# Nanobody changes at the surface of a YbaK domain protein

The target was a bacterial YbaK/aminoacyl-tRNA synthetase-associated domain-containing protein, possibly a single domain of it. Its binding site spanned helices, strands and loops, with hydrophobic side chains set among polar and charged ones. All structures and binding effects here were computed, and experiments would be needed to confirm them.

Target sequence: MAKLGFDPSIMLKTLVVELAPSGKLAVAVVPVSYQLDFKAFASAVGAKKVTMAAPETAERATGYIVGGISPSGQKKRLPICIDESVLEQPRVLVSGERRGLSVELSPSDLVTVTGAVTAKIAC

Starting nanobody, 117 residues: QVQLQESGGGLVQPGGSLRLSCAASGSIFSIYSMGWYRQAPGKQRELVAAITTNGRPNYADSVKGRFTISRDNAKNTVYLQMNSLKPEDTAVYYCTALLILSLKMYWGQGTQVTVSS

The predicted pose of the binder on its target:
Amino acid sequence: MAKLGFDPSIMLKTLVVELAPSGKLAVAVVPVSYQLDFKAFASAVGAKKVTMAAPETAERATGYIVGGISPSGQKKRLPICIDESVLEQPRVLVSGERRGLSVELSPSDLVTVTGAVTAKIAC
Amino acid sequence: QVQLQESGGGLVQPGGSLRLSCAASGSIFSIYSMGWYRQAPGKQRELVAAITTNGRPNYADSVKGRFTISRDNAKNTVYLQMNSLKPEDTAVYYCTALLILSLKMYWGQGTQVTVSS
């Protein structure tokens, strides 16, 4: 497994957000050195307002996926949006199985595996 | 944390079929985006197929129409049905799981697929 030096622009973080007025949840993926632009995210997903999901709400999103049959007739999926800057890098780092070990992966593989859309959502 | 175990690899004639299985333990299978990577000798690891938590599949161009990925959340298993196999499909195939909420990726130990006459 190849290791890159620490560059905050290729290390990623996820943020669970709540869309208004629908109350639906979504996931933003941005470089750790950037912040989520909530207005840009709202525009990208067609919501009027976006806020950070409360911890219990984010936990329910995980439980929704884990705990059984999704009300899928109502919900299509948890939308995931990856910031466009991620695609400018040849590789990005995600956590591996072992503590402290990072895994290199192409940005295109990340998009494919997650089914994410891309937009400018970081600032 | 999820643990992944592949099975179903082996030796097969060109034009033949194999079905790979990947059993996940650790209980929370449905929250993972699942995938199959392969690595032939001297080549870089490549994504072959992926299936989202909602069951949407995606494929590398080289396997479209020949391979089918599926998941059975009740059995905590992901499958790769490989039809019309070619010698260039020869590789070690790895099952992968990505937990998007924490950006953690897990890999199986791999299973060998050899397509040869």

Residues were numbered sequentially along each chain, without an antibody numbering scheme. Initially, the nanobody's CDR3 loop ran alongside the target strand holding V94 and S95, while CDR1, CDR2 and the framework helped cover the target's D109, T112 and V113. Each round changed nanobody residues in the baseline, the best design up to that point.

## Round 1: L101I and L103D

In CDR3, L101 touched the target's T62 and hydrogen-bonded through its backbone to T14. L103 lay against target L12, K13, T14 and V94, and shared a backbone hydrogen bond with S95. Together, L101I and L103D were predicted to weaken binding severely. The variant could not be placed reliably. Burying aspartate's charge in leucine's largely nonpolar surroundings was a plausible cause, though neither change was tested alone.

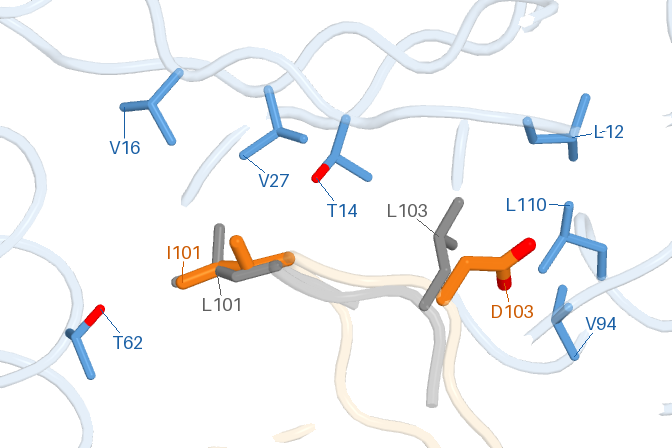
L103D and L101I overlaid on the baseline pose near target L12, T14, T62 and V94, with old side chains gray, new ones orange and target residues blue. Dashes in these pictures mark polar contacts in a single prediction; the text counts only contacts that most of the models share.

## Round 2: S30P and A50H

S30 in CDR1 grazed the target's V66, and A50 in CDR2 rested against V113. The variant with S30P and A50H came out far behind in the prediction, with no dependable binding geometry. Histidine may have been too bulky beside V113, or proline may have distorted CDR1.

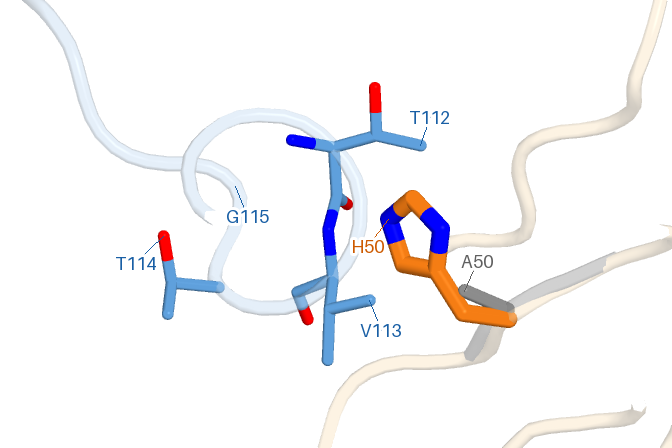
A50H overlaid on the baseline pose beside target T112, V113 and T114.

## Round 3: I28T and N54V

I28 in CDR1 contacted the target's V66, while N54 in CDR2 leaned on R77. I28T with N54V was computed to be strongly unfavorable. No reliable complex emerged, so contacts could not explain the result.

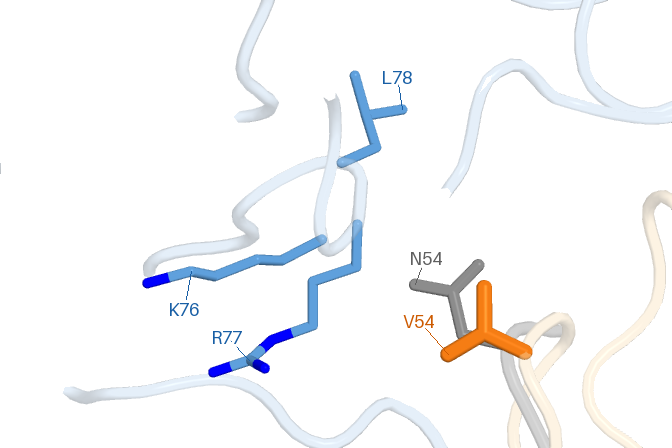
N54V overlaid on the baseline pose near target K76, R77 and L78.

## Round 4: S30I and L101F

These changes enlarged S30, which skimmed the target's V66, and L101, which met T14 and T62. The pair was expected to hurt binding. The variant's position on the target was uncertain, and crowding at either site remained only a possibility.

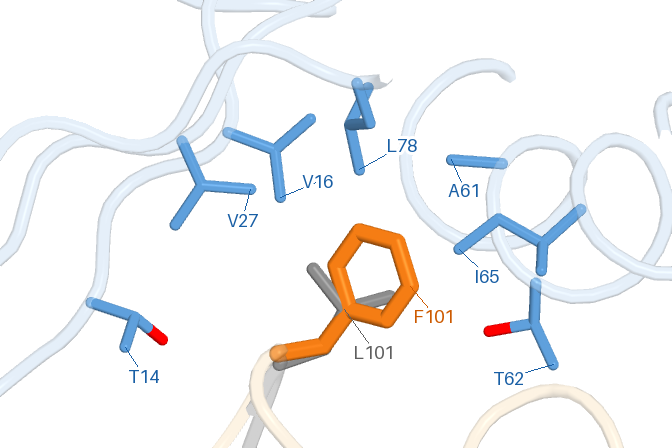
L101F among target T14, V16, V27 and T62.

## Round 5: R56T and L99R

R56 in CDR2 sat close to the target's R77, and L99 in CDR3 had no persistent target contact. R56T and L99R were predicted to stabilize the complex, and the variant became the baseline. T56 made no lasting contact, while R99 brushed the target's T62. Relief of repulsion between two positive charges was a likely reason, although R99 may also have contributed.

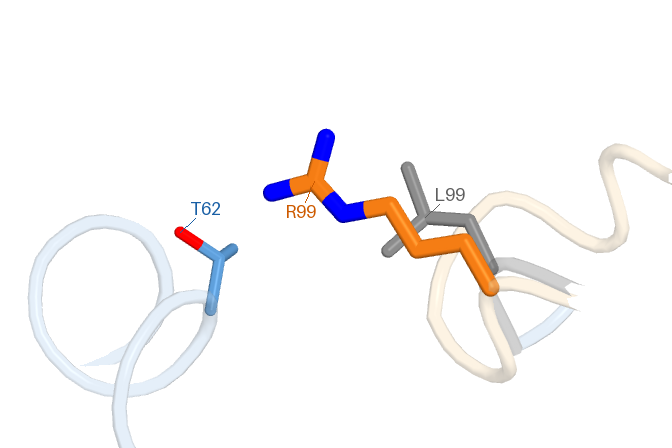
L99R beside target T62.

## Round 6: I31L and L103H

I31 in CDR1 now lightly touched the target's T62 and G63, while L103 still lay against L12, K13, T14 and V94. I31L with L103H was predicted to destabilize the complex greatly, and no trustworthy arrangement was found. As in round 1, a more polar residue had replaced L103, suggesting that this spot needed a hydrophobic side chain. I31L could not be excluded as a cause.

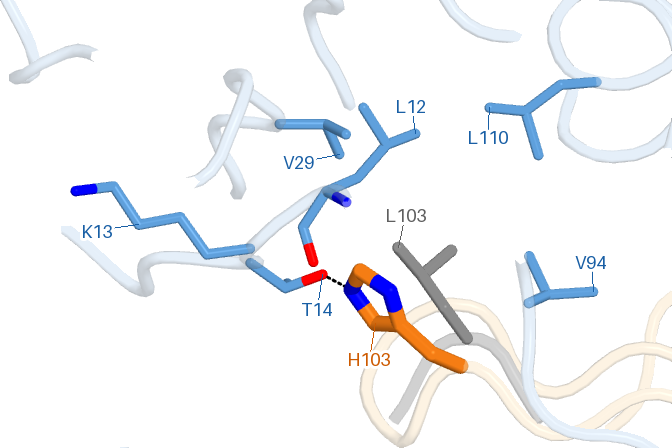
L103H among target L12, K13, T14 and V94.

## Round 7: T53S and R99G

T53 in CDR2 lay against the target's G67, and R99 grazed T62. Shortening both, through T53S and R99G, put the variant behind in the prediction. S53 only brushed target R77, G99 had no consistent contact, and the nanobody's L103 lost its contact with target V94. Reduced packing, or a more flexible CDR3 with glycine, may have been responsible.

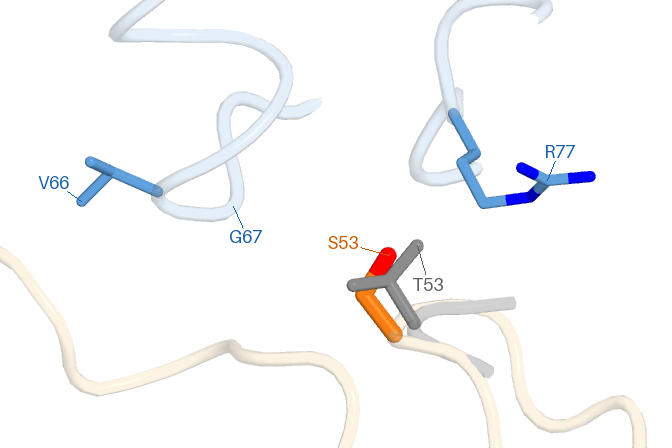
T53S near target V66, G67 and R77.

## Round 8: L101F and S102N

In this baseline, L101 touched the target's V16, V27 and T62 and hydrogen-bonded to T14, while S102 skimmed T14 and S95. L101F with S102N left predicted binding essentially unchanged, so the baseline was retained. F101 kept leucine's contacts and also reached target A58 and L78, and N102 grazed T14. The nanobody's L103 traded target K13 for V29. Phenylalanine could therefore be accommodated, which cast suspicion on S30I in round 4, although the backgrounds differed.

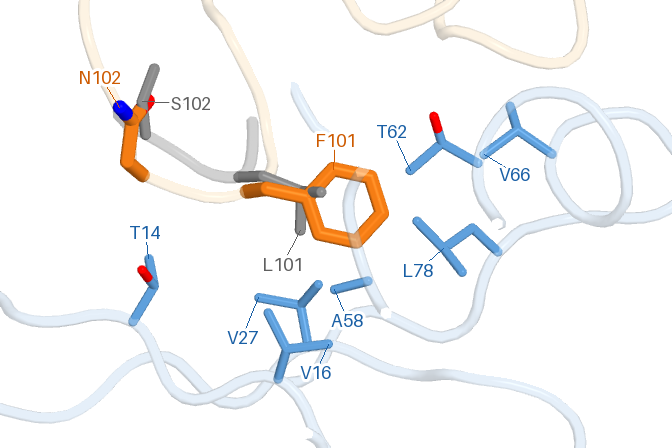
L101F and S102N near target T14, V16, V27, A58, T62 and L78.

## Round 9: N54A and S102P

N54 rested on the target's R77, and S102 lightly touched T14 and S95. N54A and S102P were predicted to strengthen binding, and both were carried forward. A54 only grazed R77, as P102 did T14. Elsewhere, the nanobody's R45 gained contact with target M1, and its M105 and W107 with target V103. L103 lost its contact with target K13 and its backbone bond to S95. Proline restricts the backbone and may have settled CDR3 into a better-fitting shape, but its effect was not isolated.

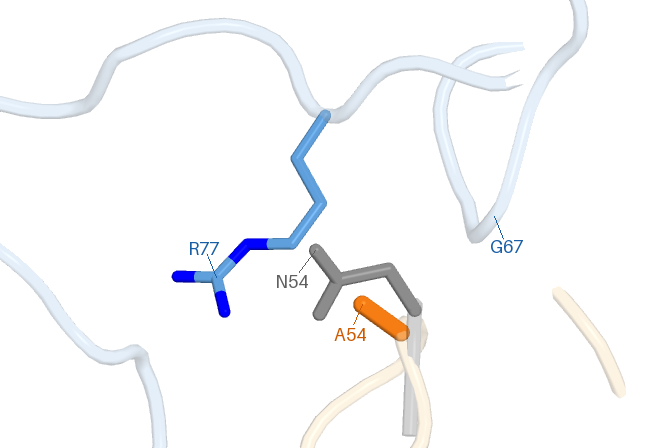
N54A near target G67 and R77.

## Round 10: A54Y and L101T

A54 skimmed the target's R77, while L101 nestled against V16, V27, A61 and T62. The combination of A54Y and L101T was computed to be about neutral and was not adopted. Y54 spread over target G67, G68 and R77. T101 kept contact with V27 and hydrogen-bonded to the A61 backbone, while the nanobody's R45 left target M1. The new interactions may have offset leucine's lost packing.

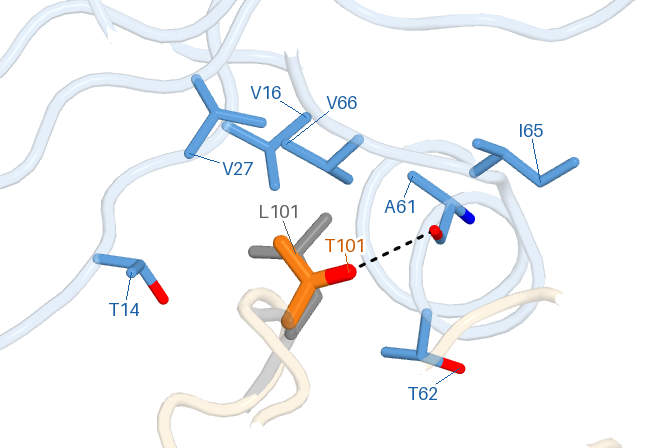
L101T among target V16, V27, A61 and T62.

## Round 11: A54V and P102S

A54 and P102 made only glancing contacts, with the target's R77 and T14 respectively. A54V, combined with the return to serine in P102S, came out behind in the prediction. V54 still grazed R77, and S102 had no regular contact. The nanobody's L103 regained its backbone bond to target S95, and L101 replaced I100 in bonding to T14, but the R45 contact with target M1 and the M105 contact with V103 disappeared. This reversal of several round 9 shifts supported a shaping role for proline, though valine may also have carried a cost.

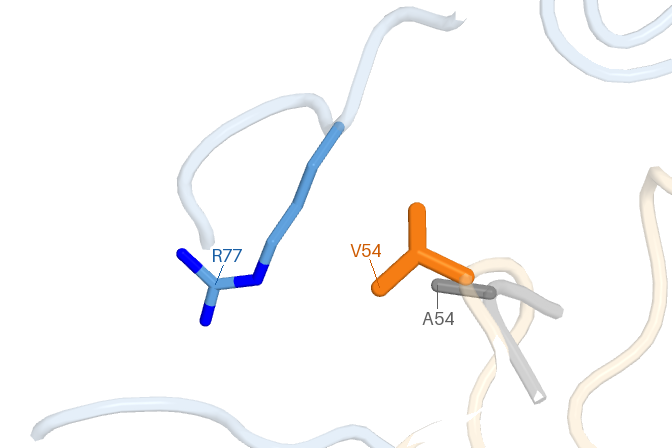
A54V beside target R77.

## Round 12: I28T and S33A

In CDR1, I28 no longer held any stable target contact, while S33 touched the target's V113 and hydrogen-bonded to its backbone. I28T with S33A was expected to help binding and became the new baseline. T28 remained free of steady contacts, and A33 stayed against V113 without the hydrogen bond. The nanobody's T53 gained a bond to the backbone of target V66, while L101 lost contact with V27. Alanine may have suited the nonpolar valine better than serine did. I28T was tolerated here, hinting that N54V or the earlier background accounted for round 3.

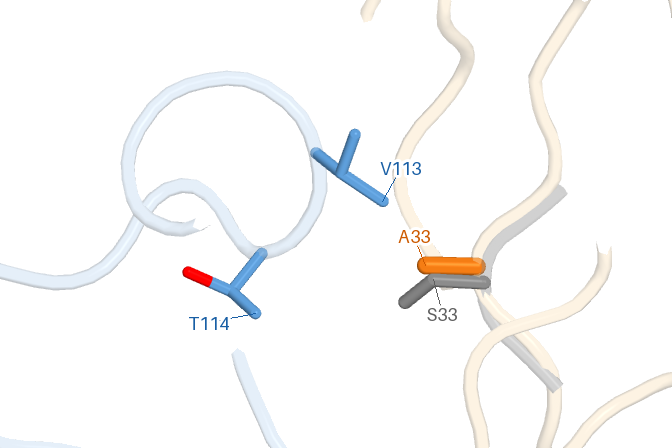
S33A beside target V113 and T114.

## Round 13: A33P and I100V

A33 sat against the target's V113, and I100 in CDR3 reached V66, I80 and T114. A33P and I100V were computed to be highly unfavorable. P33 still touched V113. V100 kept V66 and gained a backbone bond to T14, but no longer reached I80 or T114. Despite new packing by the nanobody's I31 and L101, its T53 and R99 lost their bonds to the target backbone at V66 and T62. Valine may have underfilled the space, or proline may have strained the nanobody's backbone.

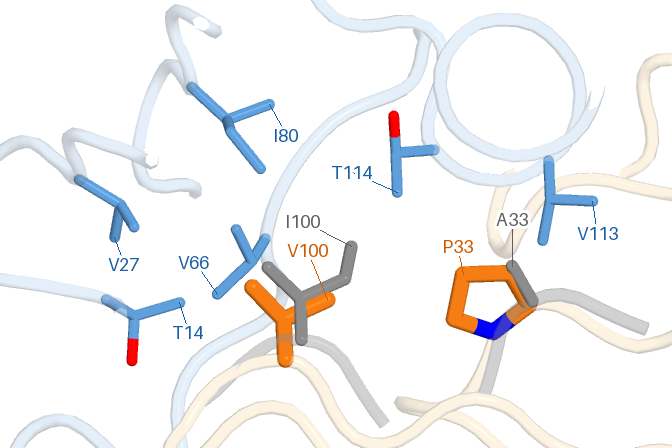
I100V and A33P near target T14, V66, I80, V113 and T114.

## Round 14: L98R and I100D

In CDR3, L98 covered the target's V113, and I100 contacted V66, I80 and T114. Introducing charges through L98R and I100D was predicted to weaken binding drastically. The model gave no credible placement. Both charges would have faced mostly nonpolar surfaces, where shedding water was probably costly.

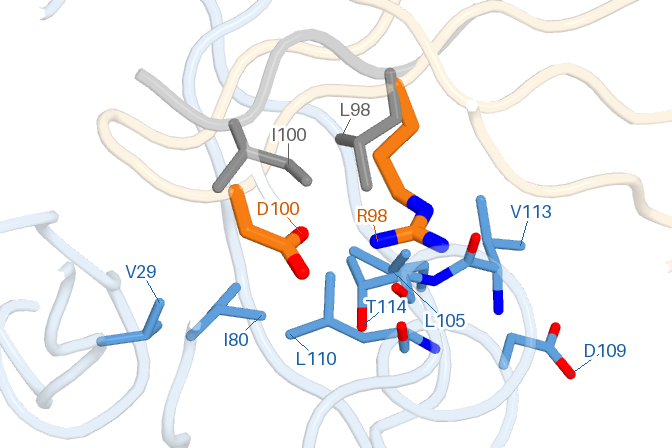
I100D and L98R overlaid on the baseline pose near target I80, V113 and T114.

## Round 15: N58G and R99P

N58 in CDR2 lay against the target's T112, and R99 by now hydrogen-bonded to the T62 backbone. With N58G and R99P, the design fell far behind in the prediction and lacked a well-defined bound position. Glycine removed the side chain facing T112, while proline could not donate a hydrogen bond and may have bent CDR3. Either could have mattered.

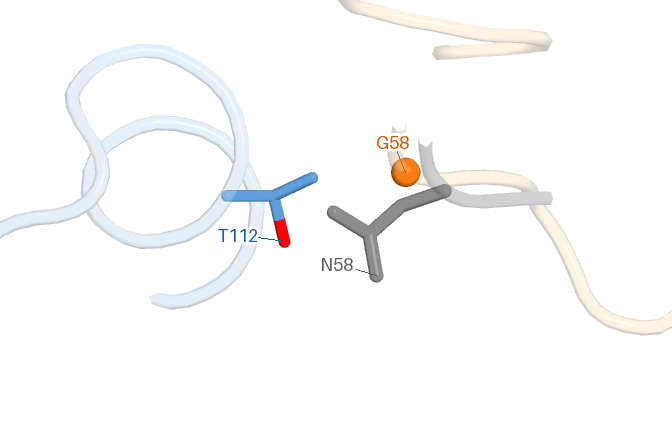
N58G beside target T112.

## Round 16: L101E and K104S

L101 touched the target's V16, A61 and T62, while K104 skimmed S95, G96 and E97. L101E with K104S was predicted to destabilize the complex. E101 hydrogen-bonded to T14 and kept V16 and T62, and S104 settled against S95. The nanobody's L103 recovered its backbone bond to S95, but T53 lost its bonds to target V66 and R77, and L98 left V113. Position 101 had accepted uncharged replacements, so glutamate's charge was a plausible liability, as was removing lysine from near the target's acidic E97.

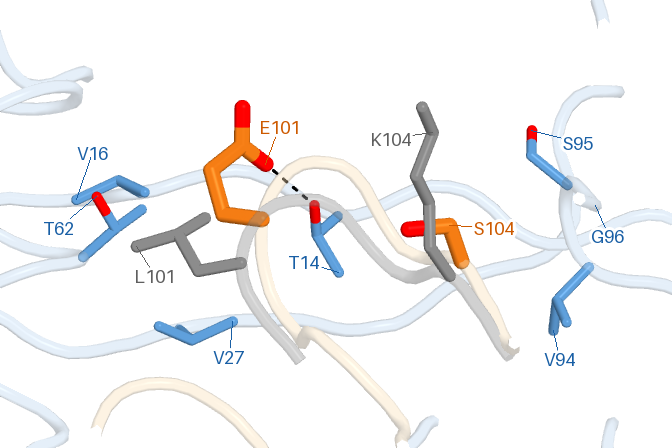
L101E and K104S near target T14, V16, T62 and S95.

## The best design and the target's preferences

The round 12 design was the best overall. It carried I28T, S33A, N54A, R56T, L99R and S102P, had a confidently modelled interface, and came out far ahead of the start in the prediction.

Final nanobody: QVQLQESGGGLVQPGGSLRLSCAASGSTFSIYAMGWYRQAPGKQRELVAAITTAGTPNYADSVKGRFTISRDNAKNTVYLQMNSLKPEDTAVYYCTALRILPLKMYWGQGTQVTVSS

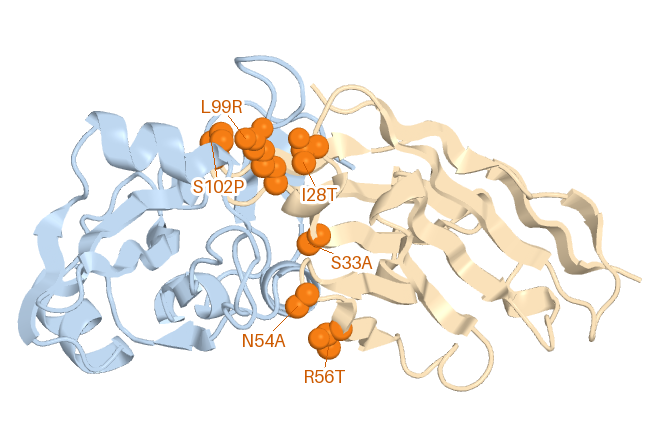
The final complex, with the target pale blue, the nanobody pale orange and side chains that differ from the start as orange spheres.

Because changes came in pairs, preferences at single positions remained inferences. The predictions favored a hydrophobic CDR3, with L98 on the target's V113, I100 against V66, I80 and T114, and L103 against L12, T14 and V94. Position 101 was more permissive, accepting phenylalanine or threonine alongside other changes. Small nanobody residues at 33 and 50 suited target V113, and proline at 102 appeared to shape the loop.

The favored design also held hydrogen bonds from nanobody Y37 to target D109, T53 to V66 and R77, R99 to T62, and M105 to S95, with N58 and L47 against target T112. The predictions argued against a positive charge at nanobody position 56 near target R77, charges at 98, 100 or 101, and polar residues at 103. They also disfavored variants with a shorter side chain at 100, glycine or proline at 99, or valine at 54.